Interviewer: This site on a DUF4145 domain-containing protein from Morganellaceae mixes oily, acidic and basic side chains across helices and loops. How does an 80-residue minibinder match such varied chemistry?

The target is: MNTYTAPALNTDAFTCPHCNAFAHMNFSTLIDGNRYTGRKYFDDALISVCVRCKQIAMWSITNSRTDQEGNIYYQGSMVYPFAIRAPQPSDDMPDEIKKDYLEAASIYQKSPRGAVALLRLGLQKLCMHLGGEGKNINADLAKLAEDELVSKKLIRSADIIRIVGNNAVHPGTISDDDFDDVSFKLFALINMIVQQGITEPKEVDNMFGSLPEGPRQAAENRDKPKN

The starting binder is: SYRKIFKELLKILAGEEGVKEKVEKFFKENFPEDEILFALKVFKQDIDTIYRDGQISKEEYESYSKVLNFLIKKYEEEDN

Modelled complex:
Amino acid sequence: MNTYTAPALNTDAFTCPHCNAFAHMNFSTLIDGNRYTGRKYFDDALISVCVRCKQIAMWSITNSRTDQEGNIYYQGSMVYPFAIRAPQPSDDMPDEIKKDYLEAASIYQKSPRGAVALLRLGLQKLCMHLGGEGKNINADLAKLAEDELVSKKLIRSADIIRIVGNNAVHPGTISDDDFDDVSFKLFALINMIVQQGITEPKEVDNMFGSLPEGPRQAAENRDKPKN
Amino acid sequence: SYRKIFKELLKILAGEEGVKEKVEKFFKENFPEDEILFALKVFKQDIDTIYRDGQISKEEYESYSKVLNFLIKKYEEEDN
């Protein structure tokens, strides 16, 4: 299969987010089944059912209109099976930074500027965790690269220098689309720094510590690679 | 916009012939040479995210990841 059709409202077929087949979708309105309040249609949600796998997607509806022929057109987004499109934070991300990361992930679709602010704060904390001074992110990244905790090629990118700089880009000249791009880059950058500065050193230490050292250790090592 | 570029990247990744070469050409056309590694890593994380969110199959994820990881390794070797 070399074609993907993204899930969308106002269409009757797309690639199912559960079974990944291109399939017809049966959209249904929701009603309040409560006997005392029943017969009320909810106008802020729809369900789509994949005819192949029978699993549902849930959609949040923000607007609708009806044309002269009676066809209804919806605006909204799929909220199940997923609601957040930010990258998963690394398992090795320190808790203090992970809190800022996850808060940014929860708000970035509605407040990209707020998400960027939280991510810059998290990045500053991460640099300090790895030995940075905490005053200038670009200076801290340069120090971390000198300490071989991050790649020099990564931090010398003009794009990275721009997005981590102290707000040289004036708010009045940046669209929400630009802040959305910046937030994705910052999510990725934080994970890359955790990978290079925490995960990789931790993996090297684990490899070193996994050398045989006795009968007890041999049982714990049976699934480890021999290379 | 990264969203538009990612959408086009997905079309190339879904192709059947010369995918690695086409993807590398695509990055060279859209990014300065000194930004290709960062962009590759950003889009690899986007691939991971849409797989987690059920937007692509396991088979698609493995195929796309193989191409992107190959290029990431290629561009990381120039750091040394």
């Amino acid at each position: 299969m070399n074609t993907y059709t993204a899930p969308a409202l106002n269409t009757d077929a797309f690639t199912c987010p559960h079974c990944n087949a291109f399939a017809h979708m049966n959209f249904s309105t929701l009603i309040d089944g409560n006997r005392y309040t029943g017969r009320k249609y909810f106008d802020d949600a729809l369900i789509s059912v994949c005819v192949r796998c029978k699993q549902i997607a849930m959609w949040s509806i923000t607007n609708s209109r009806t044309d002269q022929e009676g066809n209804i057109y919806y605006q909204g987004s799929m909220v199940y099976p997923f609601a957040i499109r930010a990258p998963q934070p690394s398992d090795d991300m320190p808790d203090e930074i992970k809190k800022d990361y996850l808060e940014a992930a929860s708000i970035y679709q509605k407040s990209p500027r707020g998400a960027v602010a939280l991510l810059r704060l998290g990045l500053q904390k991460l640099c300090m965790h790895l030995g940075g001074e905490g005053k200038n992110i670009n200076a801290d990244l340069a120090k971390l690269a000198e300490d071989e905790l991050v790649s020099k090629k990564l931090i010398r990118s003009a794009d990275i220098i721009r997005i981590v700089g102290n707000n040289a880009v004036h708010p009045g000249t940046i669209s929400d689309d630009d802040f959305d791009d910046v937030s994705f880059k910052l999510f990725a950058l934080i994970n890359m720094i955790v990978q290079q500065g925490i995960t990789e050193p931790k993996e090297v230490d684990n490899m070193f510590g996994s050398l045989p050292e006795g009968p007890r250790q041999a049982a714990e090592n049976r699934d480890k690679p021999k290379n | 916009s990264y969203r538009k570029i990612f959408k086009e990247l997905l079309k190339i990744l879904a192709g059947e012939e010369g995918v690695k070469e086409k993807v590398e050409k695509f990055f060279k056309e859209n990014f300065p040479e000194d930004e290709i590694l960062f962009a590759l890593k950003v889009f690899k994380q986007d691939i991971d995210t849409i797989y987690r969110d059920g937007q692509i199959s396991k088979e698609e994820y493995e195929s796309y990841s193989k191409v992107l990881n190959f290029l990431i390794k290629k561009y990381e070797e120039e750091d040394n």

Designer: Mainly through its third helix, helped by its first. Every structure and binding outcome here is a model prediction, not an experimental finding.

Interviewer: Is it correct that D53T is predicted to outperform the starting design?

Designer: No, it is on par. In the third helix, Asp53 only grazes target Arg85, and threonine brushes target Pro7 and Met78. One marginal contact gives way to others, and the start remains the running best.

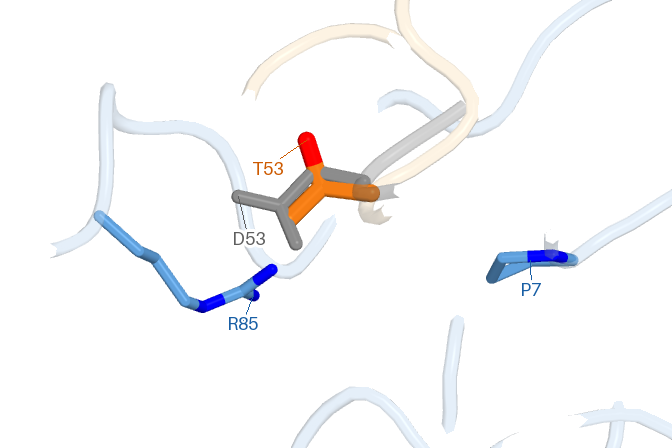
D53T near target Pro7 and Arg85, old binder overlaid on the new pose, with the old side chain gray, the new orange and target residues blue. These views use one predicted model apiece and draw its polar contacts as dashes; the description keeps to bonds found in a majority of the models.

Interviewer: Does the Q45E candidate bind more tightly in the model?

Designer: No, far less tightly, with no reliable pose. Gln45, in the same helix, rests against target Pro87 and Ala188 and hydrogen-bonds to Asn191 and the Ala188 backbone. Glutamate has a similar shape but adds charge and cannot donate those bonds, which probably matters.

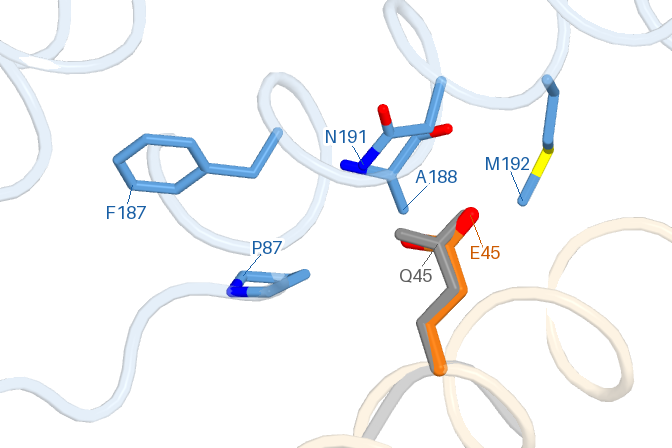
Q45E overlaid on the earlier pose, near target Pro87, Ala188 and Asn191.

Interviewer: Which way does E35R shift predicted affinity?

Designer: Sharply downward, leaving no dependable pose. Glu35, also in the third helix, sits close to the like charge of target Asp159, so arginine looks attractive. But Glu35 hydrogen-bonds to that residue's backbone, a role arginine may be unable to fill.

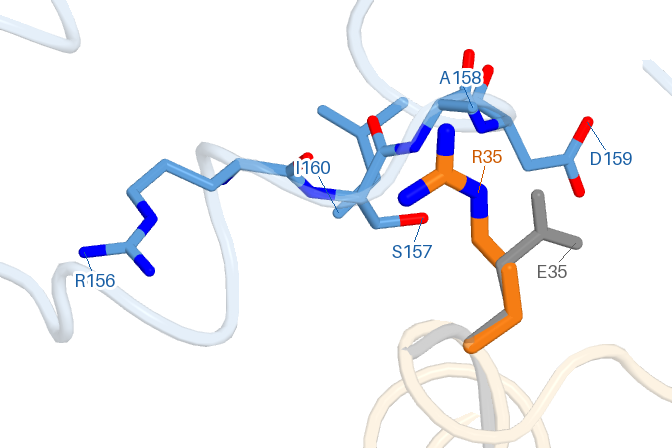
E35R overlaid on the earlier pose, near target Ser157 and Asp159.

Interviewer: With F38E, is the binder expected to become less sticky?

Designer: Yes, much less, and its placement becomes uncertain. Phe38 reaches from the third helix to target Leu154, Ile160, Lys185, Leu189 and Met192. Stripping water from a carboxylate in such oily surroundings is probably too costly.

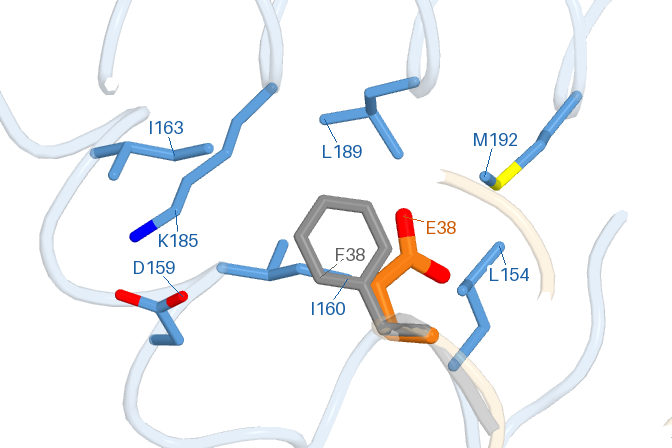
F38E overlaid on the earlier pose, among target Leu154, Ile160, Leu189 and Met192.

Interviewer: What would you anticipate from E35M?

Designer: A large predicted decline, without a convincing pose. Methionine removes the like charge beside target Asp159 but cannot replace glutamate's backbone hydrogen bond, suggesting that the bond outweighs the repulsion.

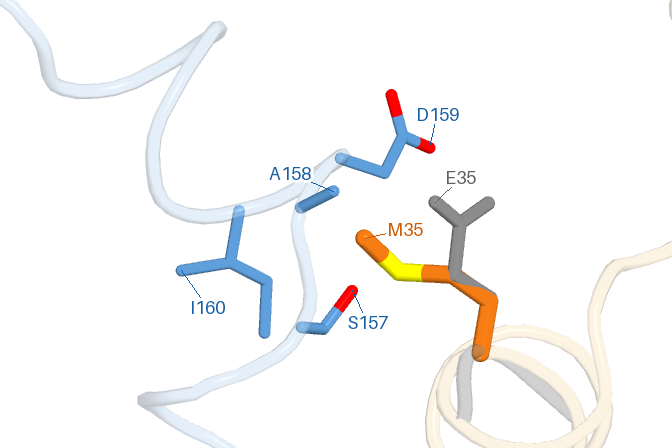
E35M overlaid on the earlier pose, near target Ala158 and Asp159.

Interviewer: Claim: K41M makes a better binder. Agree or disagree?

Designer: Agree, it is predicted to bind far better and becomes the running best. Both side chains at this third-helix position lie against target Met192, but methionine does so without a charge, which likely suits that nonpolar neighbor. Binder Gln55 also gains contact with target Met78.

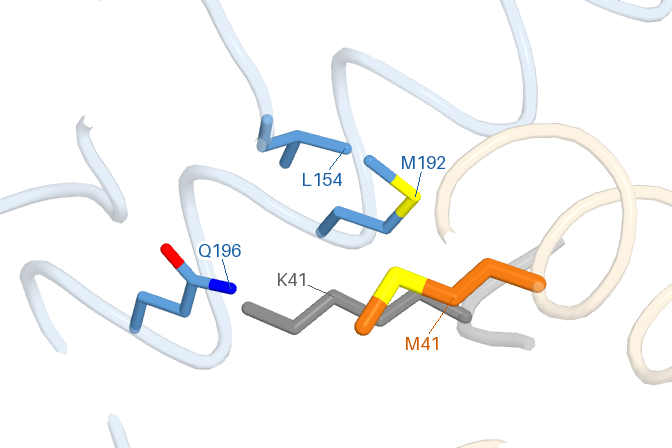
K41M beside target Leu154, Met192 and Gln196.

Interviewer: Is it correct that adding E77A outperforms the running best?

Designer: No, predicted performance is level. Neither glutamate nor alanine at this fourth-helix position keeps steady contact with the target, and Glu77 stays.

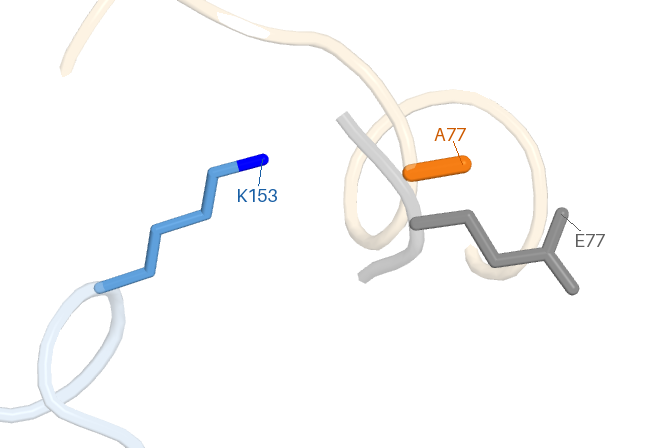
E77A with target Lys153.

Interviewer: Does E35Q tighten modelled binding?

Designer: No, it loosens it. In the running best, Glu35 lies against target Ser157, Ala158 and Asp159, whereas glutamine only skims Ser157 and Asp159. Despite some contacts gained elsewhere, even this close analogue falls short, so the carboxylate itself may fit this spot.

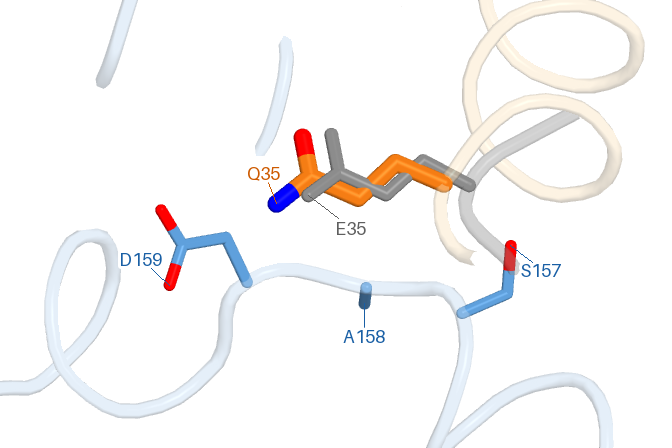
E35Q beside target Ser157, Ala158 and Asp159.

Interviewer: In which direction does D53R move affinity?

Designer: Steeply downward, by prediction. Asp53 now hydrogen-bonds to target Tyr4, while arginine bonds to the target's Ile84 backbone. Binder Phe6 loses Ile84, and binder Lys7 and Leu10 lose target Phe82. Since threonine was tolerated earlier, I suspect the long, positive side chain disturbs the first helix's seating.

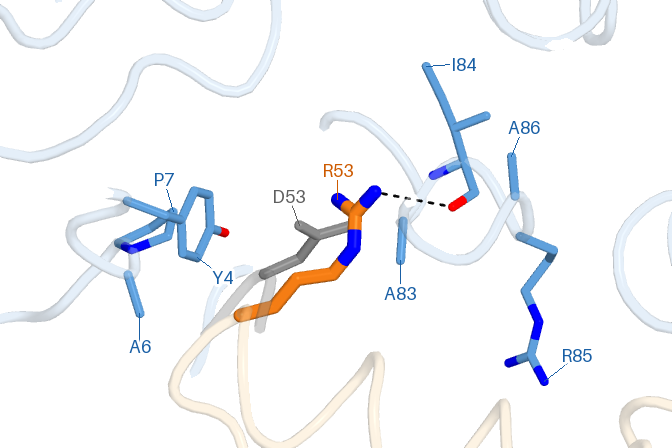
D53R near target Tyr4, Ile84 and Arg85.

Interviewer: Does R3F make the binder less sticky?

Designer: Yes, it is predicted to be less sticky. Arg3, in the first helix, lightly touches target Ile84, Asp180, Asp181 and Phe184. Phenylalanine settles against Ile84 and Phe184, but that apparently cannot make up for removing a positive group near two aspartates.

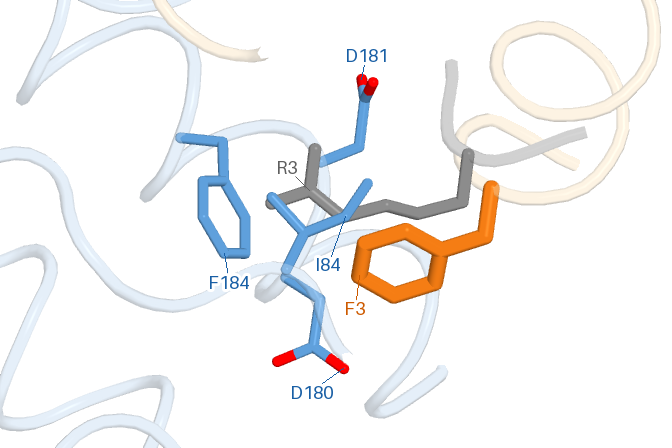
R3F among target Ile84, Asp180, Asp181 and Phe184.

Interviewer: And what would you expect from R3Q?

Designer: A decline in computed binding. Glutamine is polar and leans on target Ile84, but lacks arginine's charge and reach, and no longer touches the aspartates or Phe184.

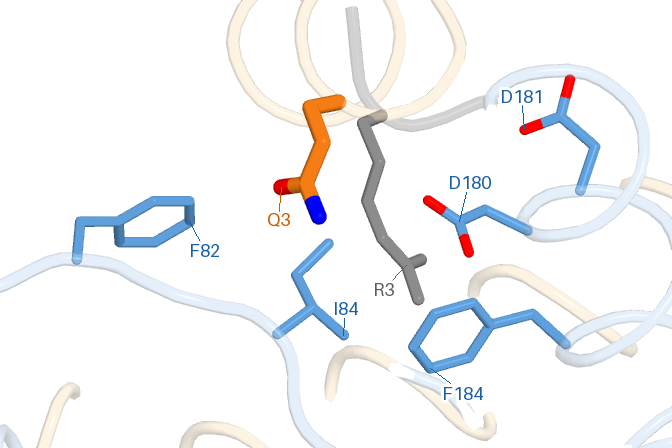
R3Q near target Ile84, Asp180 and Phe184.

Interviewer: Claim: the N80Q candidate binds better. Do you agree?

Designer: I disagree; the prediction is about equal. Neither amide at the binder's tail makes lasting target contact, so Asn80 remains.

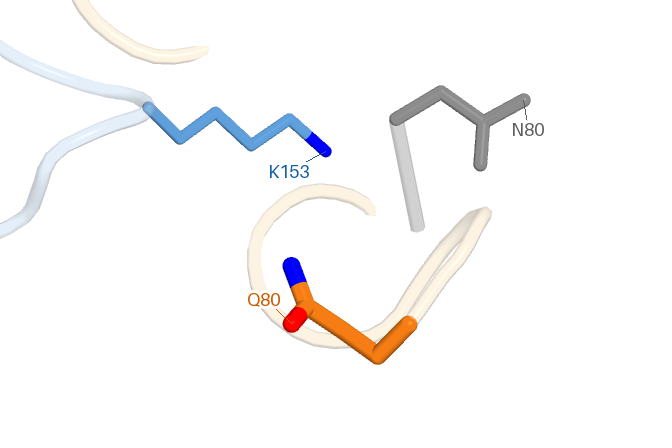
N80Q with target Lys153, old binder overlaid on the new pose.

Interviewer: Would it be correct to say R3K outperforms the running best?

Designer: No, it is predicted to underperform badly. Lysine keeps the charge but only grazes target Ile84, while binder Asp46 and Thr49 lose their contacts with target Ile84 and Arg85. With phenylalanine and glutamine also behind, the position seems to need arginine's broad guanidinium group.

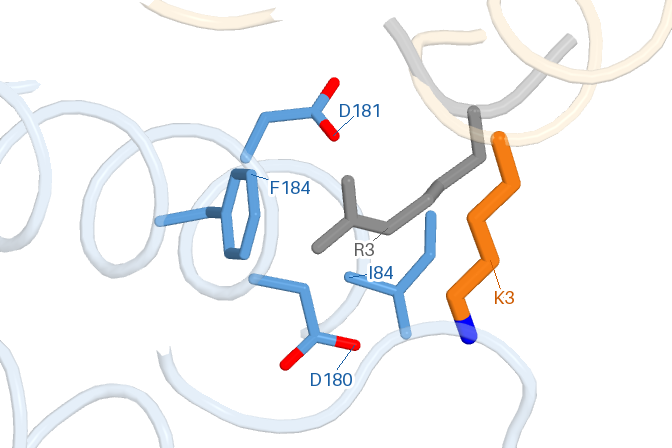
R3K near target Ile84, Asp180 and Asp181.

Interviewer: Does I56Q bind more tightly?

Designer: No, far less tightly in the model. Ile56, in a binder loop, hardly reaches target Ser77, and glutamine has no steady partner, which explains little. The effect may be indirect: binder Gln45 loses its hydrogen bond to target Asn191, and binder Gln55 loses one to the target's Pro81 backbone.

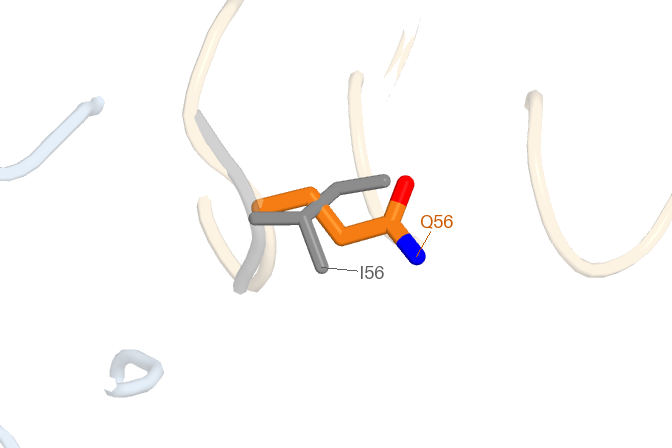
I56Q, old binder overlaid on the new pose, with no target residue close enough to draw.

Interviewer: Which way does D46A send predicted affinity?

Designer: Upward, making K41M/D46A the running best. Asp46, in the third helix, presses against target Ile84; alanine just brushes Ile84 and Phe184. Removing a charge beside these nonpolar residues plausibly helps. Binder Arg3 also gains hydrogen bonds to target Tyr108 and the Ile84 backbone.

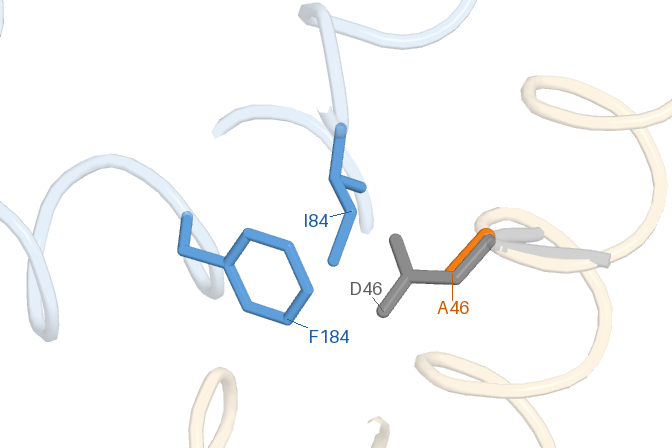
D46A beside target Ile84 and Phe184.

Interviewer: With Y75F added, does the binder become less sticky?

Designer: No, it is predicted to be equally sticky, so Tyr75 stays. This fourth-helix residue hydrogen-bonds to target Lys153 through its own backbone, which phenylalanine does too.

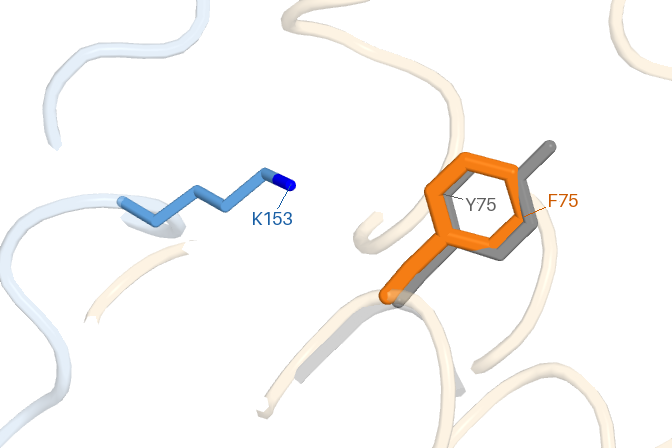
Y75F beside target Lys153.

Interviewer: What do you anticipate from A46Y?

Designer: Essentially no predicted change, and Ala46 is kept. Tyrosine goes beyond alanine's light touch, lying against target Ile84, Pro87 and Phe184 and hydrogen-bonding to the Phe184 backbone. However, binder Arg3 loses its bond to target Tyr108, perhaps offsetting that. With small and large side chains tied, shedding aspartate's charge probably matters more than size.

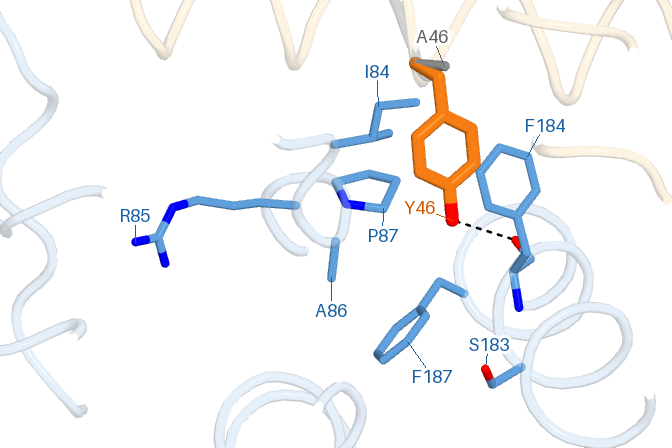
A46Y among target Ile84, Pro87 and Phe184.

Interviewer: Claim: F6E improves binding. Agree or disagree?

Designer: Disagree; predicted binding is far worse. Phe6, in the first helix, covers target Ile84, while glutamate merely skims target Phe184. Binder Arg3 loses its Ile84 backbone bond and its packing against Phe184, and binder Leu10 loses target Phe82. A charge here seems to unsettle the whole nonpolar patch.

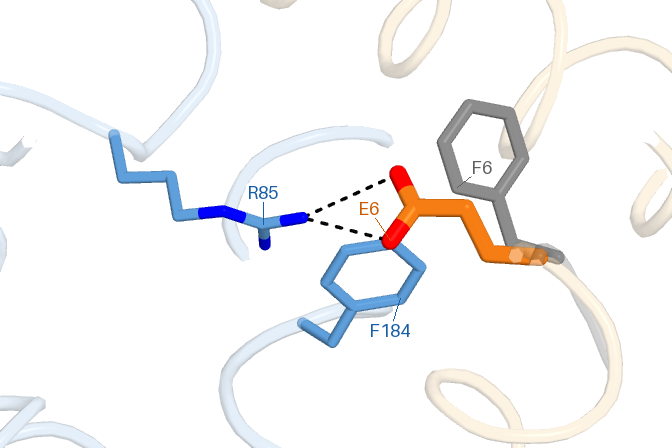
F6E near target Arg85 and Phe184, old binder overlaid on the new pose.

Interviewer: Which design is best overall?

Designer: K41M/D46A, which has a confidently modelled interface and is predicted to bind far better than the start.

Its sequence is: SYRKIFKELLKILAGEEGVKEKVEKFFKENFPEDEILFALMVFKQAIDTIYRDGQISKEEYESYSKVLNFLIKKYEEEDN

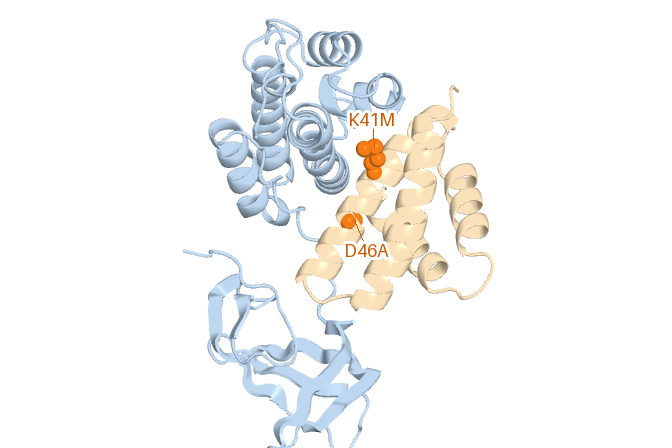
The final complex, target pale blue and binder pale orange, with Met41 and Ala46 as orange spheres.

Interviewer: So what does this target want from a binder?

Designer: The predictions favor uncharged side chains over its oily patches. That means binder Phe38 against target Leu154, Ile160 and Leu189, binder Met41 on target Met192, and binder Phe6 with alanine or tyrosine at position 46 beside target Ile84.

They also favor specific polar partners. Binder Gln45 bonds to target Asn191 and the Ala188 backbone, and binder Glu35 to the target's Asp159 backbone. Binder Arg3 forms a salt bridge with target Asp180 and hydrogen-bonds to Tyr108 and the Ile84 backbone. Binder Ile56 is worth keeping despite its scant contact, while the replacements at 75, 77 and 80 make little difference.

They argue against charges on the oily patches, glutamate at binder position 45 and arginine at 53. They also warn against judging by charge alone: neither lysine at position 3 nor relieving the apparent repulsion at 35 matches the original residue.